A nanobody against a putative gamma-glutamylcyclotransferase

An aspartate in a surface loop stands out at this site on a putative gamma-glutamylcyclotransferase from Planctomycetota, gathering hydrogen bonds and a salt bridge from the nanobody designed against it. All structures and binding effects described here are computed, and none has been measured by experiment.

Target sequence: MNLFTYGSLMFDEVWSRLVHGAYVKRAARLRGFARRRVQGDVYPVIVRSHDGDWVDGVVYFDIDPDDLRRLDLFEADAYDRQSHVILVEGCEEHWADAYVLKDGYRHMIHDCQWDPQWFEREALPIFLGNYRGFH

Starting nanobody: DVQLVESGGGLVQPGGSLRLSCAASESLSPFHSMAWYRQGPGEQRELVAVITLSGRTDYADSVKGRFTISRDNAKNMVYLLMSNLRPEDTAVYYCNRLLHGPWGQGTQVTVSS

Predicted starting complex, target first:
Amino acid sequence: MNLFTYGSLMFDEVWSRLVHGAYVKRAARLRGFARRRVQGDVYPVIVRSHDGDWVDGVVYFDIDPDDLRRLDLFEADAYDRQSHVILVEGCEEHWADAYVLKDGYRHMIHDCQWDPQWFEREALPIFLGNYRGFH
Amino acid sequence: DVQLVESGGGLVQPGGSLRLSCAASESLSPFHSMAWYRQGPGEQRELVAVITLSGRTDYADSVKGRFTISRDNAKNMVYLLMSNLRPEDTAVYYCNRLLHGPWGQGTQVTVSS
């Protein structure tokens, strides 16, 4: 199965600490969702939105089941992993799973959009800690 | 800010057992998994075990079958039960959210005859 990512998992520094496999990776878009910050945290979430809304992200192809278990543990309990159609590199439709915020946690989202450049500069160094990933 | 305090380390003979505790200053979020890490002499800190708020777990291969991570959400506690300890398990053990720094002081576990 394929995994569409839109937040911390887009960054190799995070990804490489969680997974053992090497995967083909492409730019992709998910229609009908909005990306927002979690109140009091650095993480983004996605929630269902208008059909005119898009989330830009990265798809990883053919995720190994063991690595998927590690990714599910990293995403913890706030999300449902759902299958949706994504647009790969602007032209090809593919099915991929995405971590979508559970409806019960919608009260925790911030109105502000999440900015990948802000995350890379300001949050990522603090977020990662100094350790080796899964082994 | 959630404060996390590790305890329960000590000196133990090979084959022995210890239970480490991690006390959190407040309730832990469904957005974060909790983890135990360790750092041996001259080594990088490594992930040992992970647990979600709902109780899903995973372990490093080197400790699978010997270590058990658990939690008590009512008490804001995370535990690591270490059994059949070996000299190579000697390390400072740290508790934190998965992929998070900074690090506390940890708790020393020493496995020696």
């Amino acid at each position: 199965m394929n995994l569409f990512t839109y937040g911390s998992l887009m960054f190799d520094e995070v990804w490489s600490r969680l997974v053992h496999g090497a995967y083909v990776k492409r730019a992709a878009r998910l229609r009908g969702f909005a990306r927002r910050r979690v109140q009091g945290d650095v993480y983004p979430v996605i929630v269902r939105s208008h059909d005119g809304d898009w989330v830009d992200g990265v798809v990883y192809f053919d995720i190994d089941p063991d690595d998927l278990r590690r990714l599910d543990l990293f995403e913890a309990d706030a999300y449902d992993r759902q299958s949706h159609v994504i647009l790969v590199e602007g032209c090809e439709e593919h099915w991929a799973d995405a971590y979508v915020l559970k409806d019960g946690y919608r009260h925790m989202i911030h109105d502000c959009q999440w900015d990948p450049q802000w995350f890379e500069r300001e949050a990522l160094p603090i977020f990662l800690g100094n350790y080796r990933g899964f082994h | 800010d959630v404060q996390l305090v590790e305890s329960g380390g000590g000196l133990v003979q090979p084959g022995g057992s210890l239970r480490l505790s991690c006390a959190a200053s407040e309730s832990l979020s469904p957005f974060h998994s909790m983890a135990w890490y360790r750092q041996g002499p001259g080594e990088q800190r490594e992930l040992v075990a992970v647990i979600t708020l709902s109780g899903r777990t995973d372990y490093a291969d080197s400790v699978k079958g010997r270590f058990t991570i658990s939690r008590d959400n009512a008490k804001n506690m995370v535990y690591l039960l270490m059994s059949n300890l070996r000299p190579e398990d000697t390390a400072v053990y740290y508790c934190n959210r998965l992929l998070h720094g900074p690090w506390g002081q940890g708790t020393q576990v020493t496995v020696s005859s």

Residues are numbered sequentially along each chain, not by an antibody scheme. The aspartate, target Asp77, meets the binder's CDR1 and CDR2 loops. CDR3 lies against a largely hydrophobic patch that includes target Leu18, Phe74 and Phe127, while the framework meets the target's C-terminal tail around Tyr131. The starting nanobody is the first running best, and each swap is made on the running best of the moment.

Pro30Tyr, in CDR1, greatly reduces predicted binding. The proline rests against target Asp77, Ala78 and Tyr105, with main-chain hydrogen bonds to Asp77 and Ala78. The tyrosine design yields no reliable model of the complex, so the cause can only be inferred: the large ring may not fit, or the loop may need proline's rigidity.

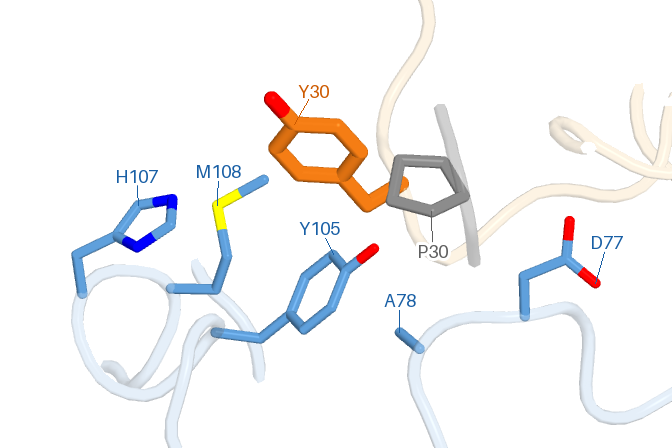
Pro30Tyr near target Asp77, Ala78 and Tyr105, with the old side chain in gray, the new one in orange and target residues in blue. Only one of the repeated predictions is pictured each time, with dashes for its possible hydrogen bonds; the text follows the consensus of the predictions, so the two can differ.

Leu99Lys, in CDR3, leaves predicted binding essentially unchanged. The leucine lies among target Arg17, Leu18, Phe74, Phe127 and Tyr131. Lysine keeps Phe74, reaches target Tyr43 and forms a salt bridge with target Glu75, while binder Tyr37 and Trp103 lose their contact with target Tyr131. The new charge pair may offset the lost packing. Leucine stays.

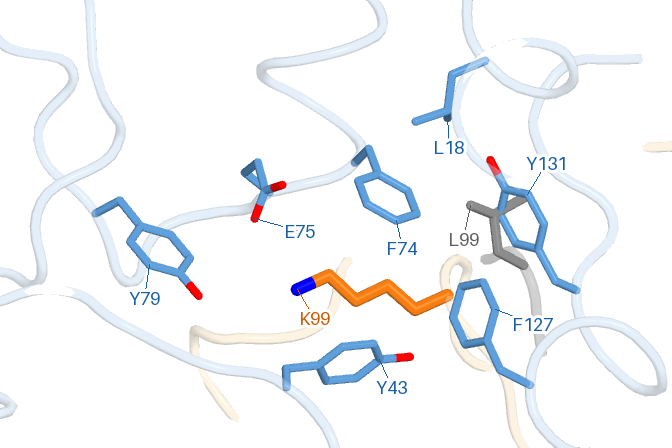
Leu99Lys among target Leu18, Tyr43, Phe74, Glu75 and Tyr131.

With Arg56Val, in CDR2, predicted affinity is about the same. The arginine forms a salt bridge with target Asp77 and a hydrogen bond to the backbone of target Ala76, whereas valine only grazes target Leu73. Those polar links seem to bring little net gain, as is common where water competes for them. The swap is not kept.

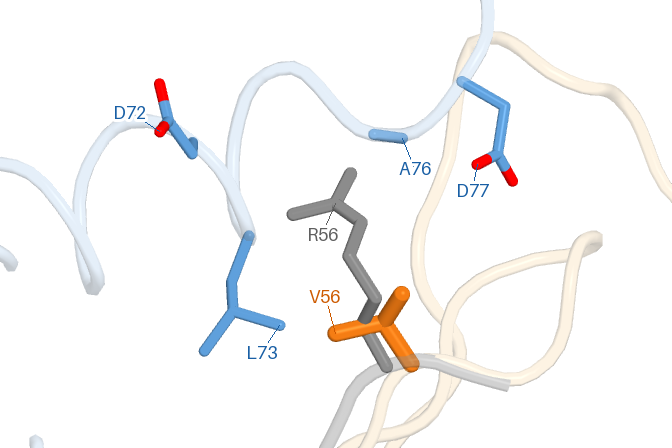
Arg56Val beside target Leu73, Ala76 and Asp77.

The next design carries Ser33Lys in CDR1, and predicted affinity decreases sharply. The small serine donates a hydrogen bond to the backbone of target Leu73. With lysine the binder cannot be placed with confidence, plausibly because a long, charged side chain has no room so close to the target's main chain.

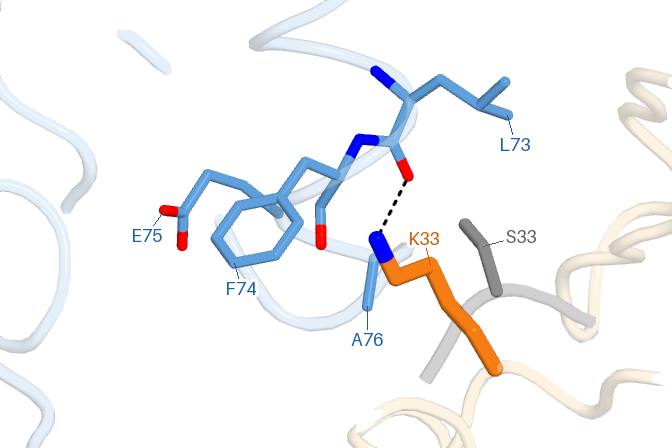
Ser33Lys beside the target segment from Leu73 to Ala76.

Thr52Arg, in CDR2, strongly reduces predicted binding. The threonine sits against target Leu73, and the arginine design has no dependable bound structure to compare. Crowding is a reasonable guess, since a compact side chain gives way to a long one whose charge needs water or a partner.

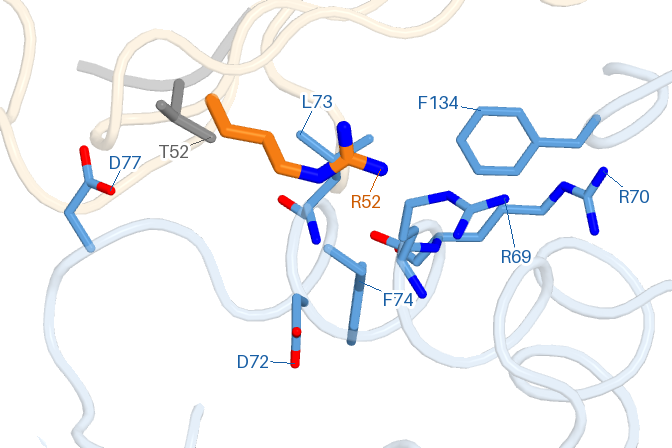
Thr52Arg laid onto the earlier design's pose, near target Arg69, Arg70, Leu73 and Asp77.

After Leu98Phe, in CDR3, predicted binding is practically unchanged. Leucine contacts target Phe74, and the larger ring adds target Leu18 and Leu73. Elsewhere, binder Glu46 gains a salt bridge with target Arg132, and binder Asp58 meets target Phe134. There appears to be room for an aromatic ring, but the extra contacts bring no clear benefit, and leucine is retained.

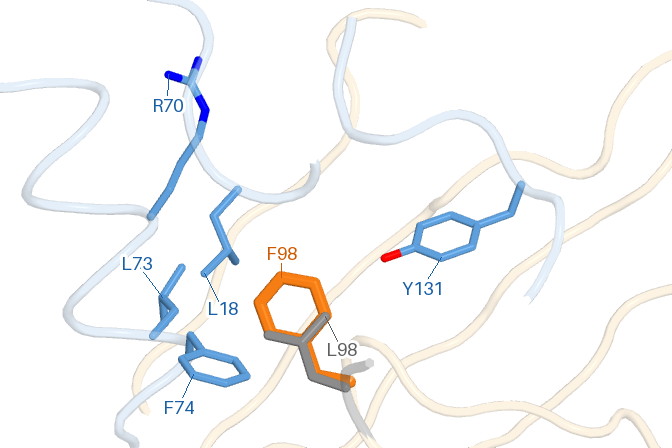
Leu98Phe with target Leu18, Leu73 and Phe74.

Phe31Val, in CDR1, decreases predicted affinity. The phenylalanine occupies a hydrophobic pocket lined by target Val38, Val45, Ala78, Tyr79, Leu101 and Met108. Of these, valine reaches only Ala78 and Met108. Both side chains are nonpolar, so the likely lesson is one of size and shape: valine is too short to fill the pocket.

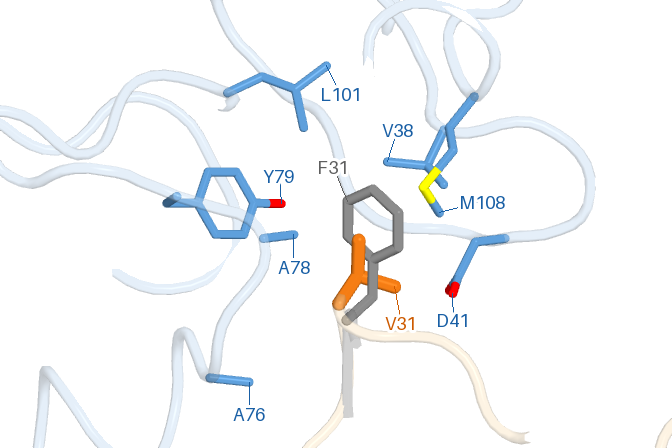
Phe31Val among target Val38, Ala78, Tyr79, Leu101 and Met108.

Ser33Pro, in CDR1, leaves predicted affinity about where it was. The serine's hydrogen bond to target Leu73 disappears, and the proline ring settles against target Phe74 and Ala76. That bond is apparently dispensable when a compact residue offers packing in exchange. The starting nanobody remains the running best.

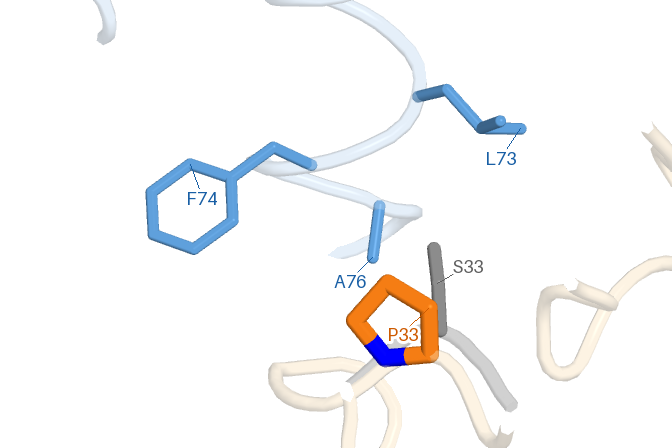
Ser33Pro with target Leu73, Phe74 and Ala76.

With His32Phe, also in CDR1, predicted binding is improved. The histidine hydrogen-bonds to target Asp41 and leans on target Tyr43, while phenylalanine only brushes target Asp41 and Ala76. However, binder Arg97 now forms a salt bridge with Asp41. The gain may therefore be indirect, with the loss of histidine freeing the carboxylate for a charged partner. This design becomes the running best.

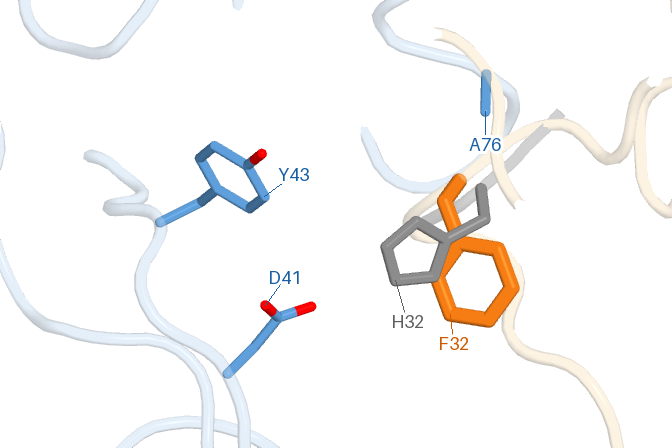
His32Phe near target Asp41, Tyr43 and Ala76.

On that background, His100Tyr in CDR3 gives no appreciable change in predicted binding. Histidine lies against target Phe127, whereas tyrosine lies against the neighbouring Ile126, which binder Pro102 now also meets. This looks like an even trade of one nonpolar surface for another, and histidine stays.

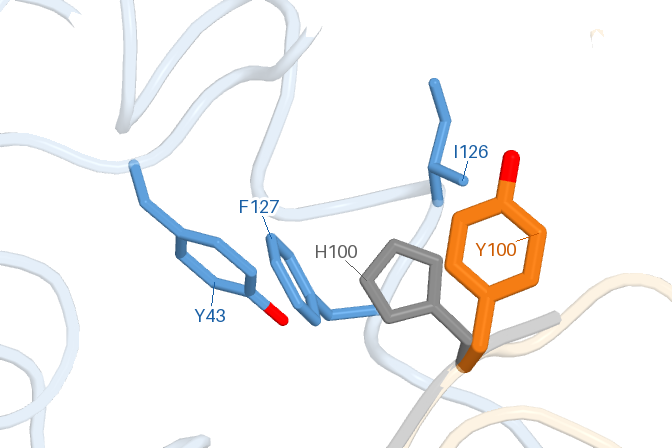
His100Tyr with target Tyr43, Ile126 and Phe127.

Ser33Phe, in CDR1, brings a large decrease in predicted affinity. No trustworthy complex emerges to show what replaces the serine's bond to target Leu73. Since lysine and phenylalanine differ in chemistry yet fare alike, and proline is tolerated, bulk is the probable problem at this position.

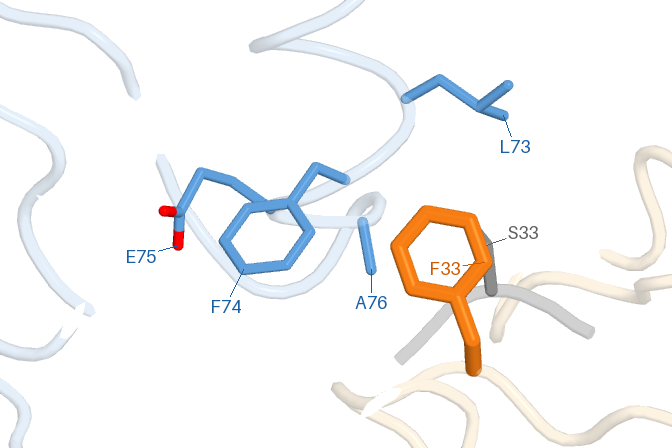
Ser33Phe beside target Leu73, Phe74, Glu75 and Ala76.

When CDR1 takes Pro30Phe, predicted binding is much reduced. The proline's fit against target Asp77, Ala78 and Tyr105 gives way to an uncertain placement of the binder. Phenylalanine is tyrosine without the hydroxyl, so that group is unlikely to explain the earlier result here.

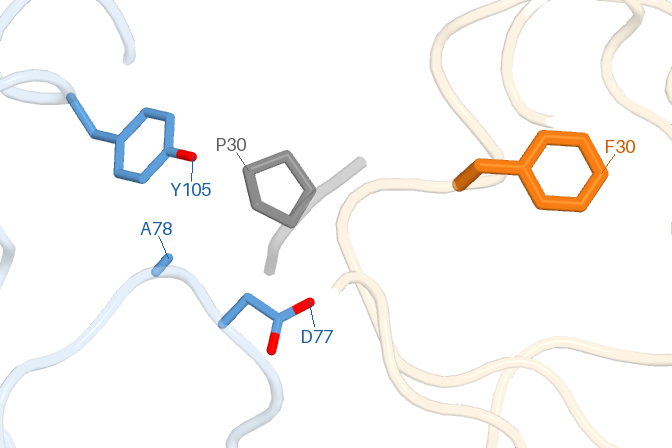
Pro30Phe laid onto the earlier design's pose, with target Asp77, Ala78 and Tyr105.

Leu99Phe, in CDR3, reduces predicted binding. Both side chains contact target Arg17, Leu18, Phe74 and Tyr131, but the residue's backbone hydrogen bond moves from target Tyr131 to target Tyr43. The rigid ring may force the loop into a less favorable position, a cost that the flexible lysine could avoid or offset. Leucine is kept.

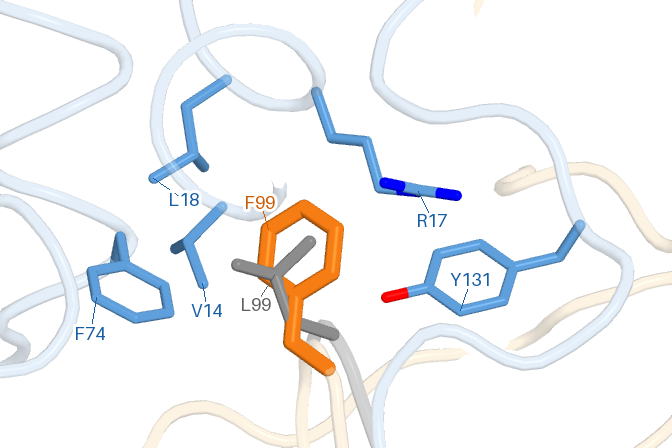
Leu99Phe among target Val14, Arg17, Leu18, Phe74 and Tyr131.

The next design carries Thr57Phe in CDR2, and predicted affinity increases. Old and new side chains alike make only glancing contact with target Leu73. Elsewhere, binder His100 gains a hydrogen bond to target Tyr43, and binder Asp58 loses contact with target Leu73. The local contacts do not explain the improvement. Phe57 joins Phe32 in the running best.

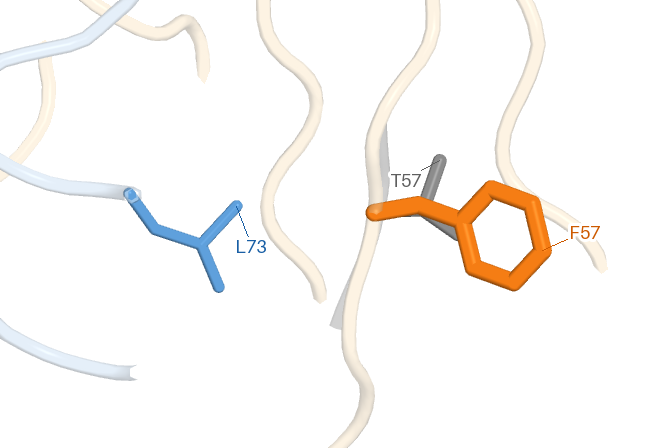
Thr57Phe near target Leu73.

Phe57Asn, at the same position, leaves predicted binding roughly unchanged. In place of the ring's marginal contact with target Leu73, the asparagine makes a hydrogen bond through its backbone to target Arg69. A small polar residue thus does about as well, which suggests that the previous gain owes more to removing threonine than to adding a ring. Phe57 is carried forward.

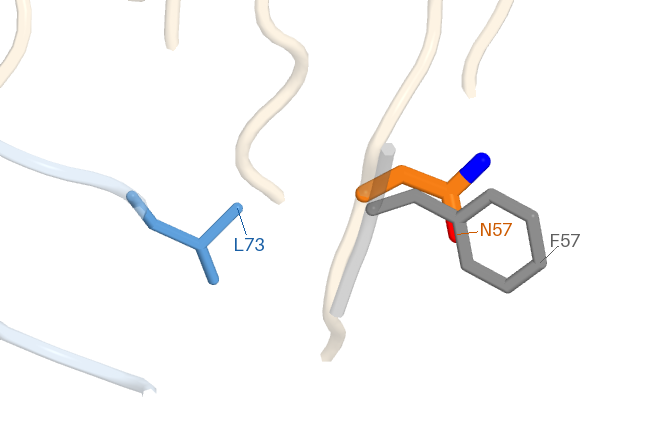
Phe57Asn near target Leu73.

With Pro30Leu, in CDR1, predicted affinity decreases steeply, and the complex cannot be modelled reliably. An aliphatic replacement thus fares like the aromatic ones. All are larger than proline and all release its constraint on the backbone, so either size or loop shape could underlie the fit against target Asp77 and Ala78.

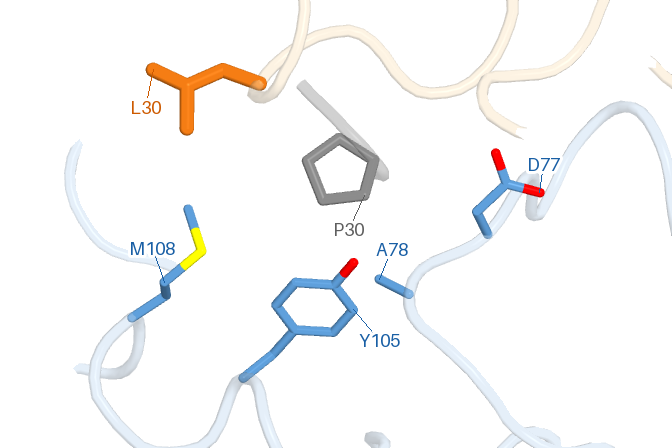
Pro30Leu laid onto the earlier design's pose, with target Asp77, Ala78, Tyr105 and Met108.

Gly101Lys, in CDR3, improves predicted binding. Glycine scarcely reaches target Ile126 and Phe127. Lysine hydrogen-bonds to the backbone of Ile126, lies along Phe127 and makes a main-chain hydrogen bond with it. Its hydrocarbon stem and amino tip plausibly suit this helix end, which offers both a ring and carbonyl oxygens. Other contacts shift too: binder Leu47 gains target Tyr131, for example, and binder Leu99 loses target Leu18. The design becomes the running best.

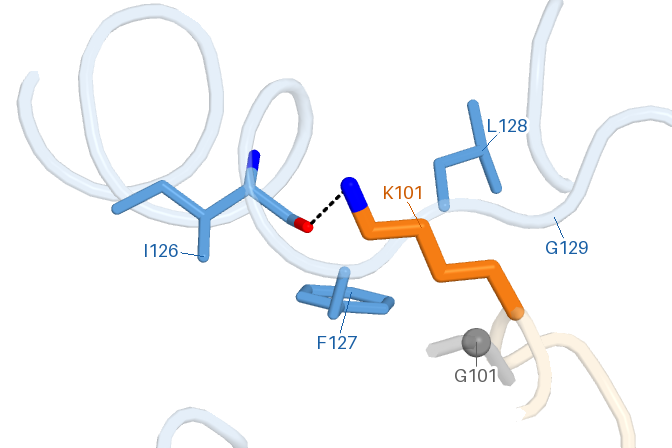
Gly101Lys with target Ile126, Phe127, Leu128 and Gly129.

After Tyr59Lys, in CDR2, predicted binding is effectively unchanged. Neither side chain does more than skim target Phe134, so the position seems too peripheral for this change of chemistry to matter. Tyrosine stays.

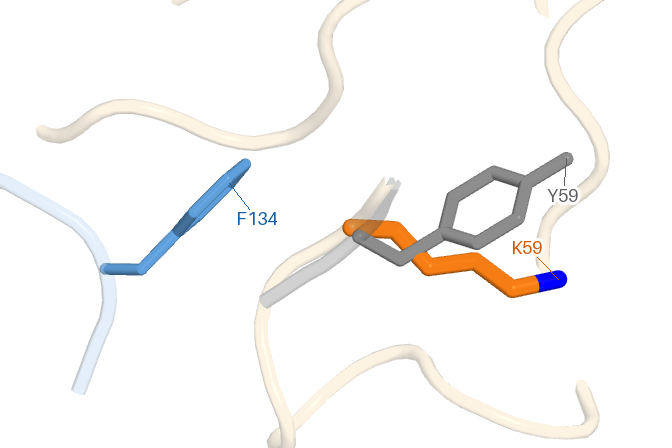
Tyr59Lys near target Phe134.

The best design overall combines His32Phe, Thr57Phe and Gly101Lys. Its predicted binding is greatly improved over that of the starting nanobody, and its interface is modelled with confidence.

Final nanobody: DVQLVESGGGLVQPGGSLRLSCAASESLSPFFSMAWYRQGPGEQRELVAVITLSGRFDYADSVKGRFTISRDNAKNMVYLLMSNLRPEDTAVYYCNRLLHKPWGQGTQVTVSS

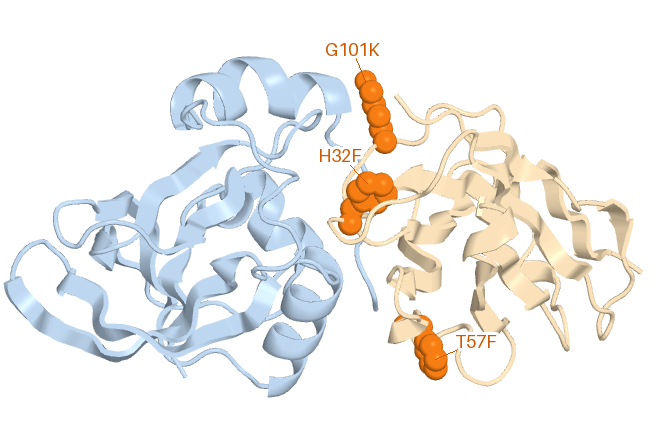
The final complex, with the target in pale blue, the binder in pale orange and the side chains of binder Phe32, Phe57 and Lys101 as orange spheres.

Against this target, the predictions favor a closely fitted CDR1. That means proline at binder position 30 against the target's Asp77 loop, a large hydrophobic ring at 31 for the pocket around target Tyr79 and Met108, and a compact residue such as serine or proline at 33. Phenylalanine is preferred to histidine at 32, perhaps because it lets binder Arg97 pair with target Asp41. In CDR2, Leu53 and Ser54 supply hydrogen bonds to target Asp77, though no swap tests them, while the salt bridge from binder Arg56 appears expendable. Position 57 does about equally well with phenylalanine or asparagine.

In CDR3, the predictions favor lysine over glycine at 101, where it engages target Ile126 and Phe127. Leucines at 98 and 99 cover the patch around target Phe74, with phenylalanine tolerated at 98 and lysine at 99. Framework residues Tyr37, Arg45 and Leu47, also untested, hold the target's tail. The swaps to avoid are larger side chains at binder position 30, bulky ones at 33, arginine at 52, a short one at 31 and phenylalanine at 99, all of which reduce predicted binding.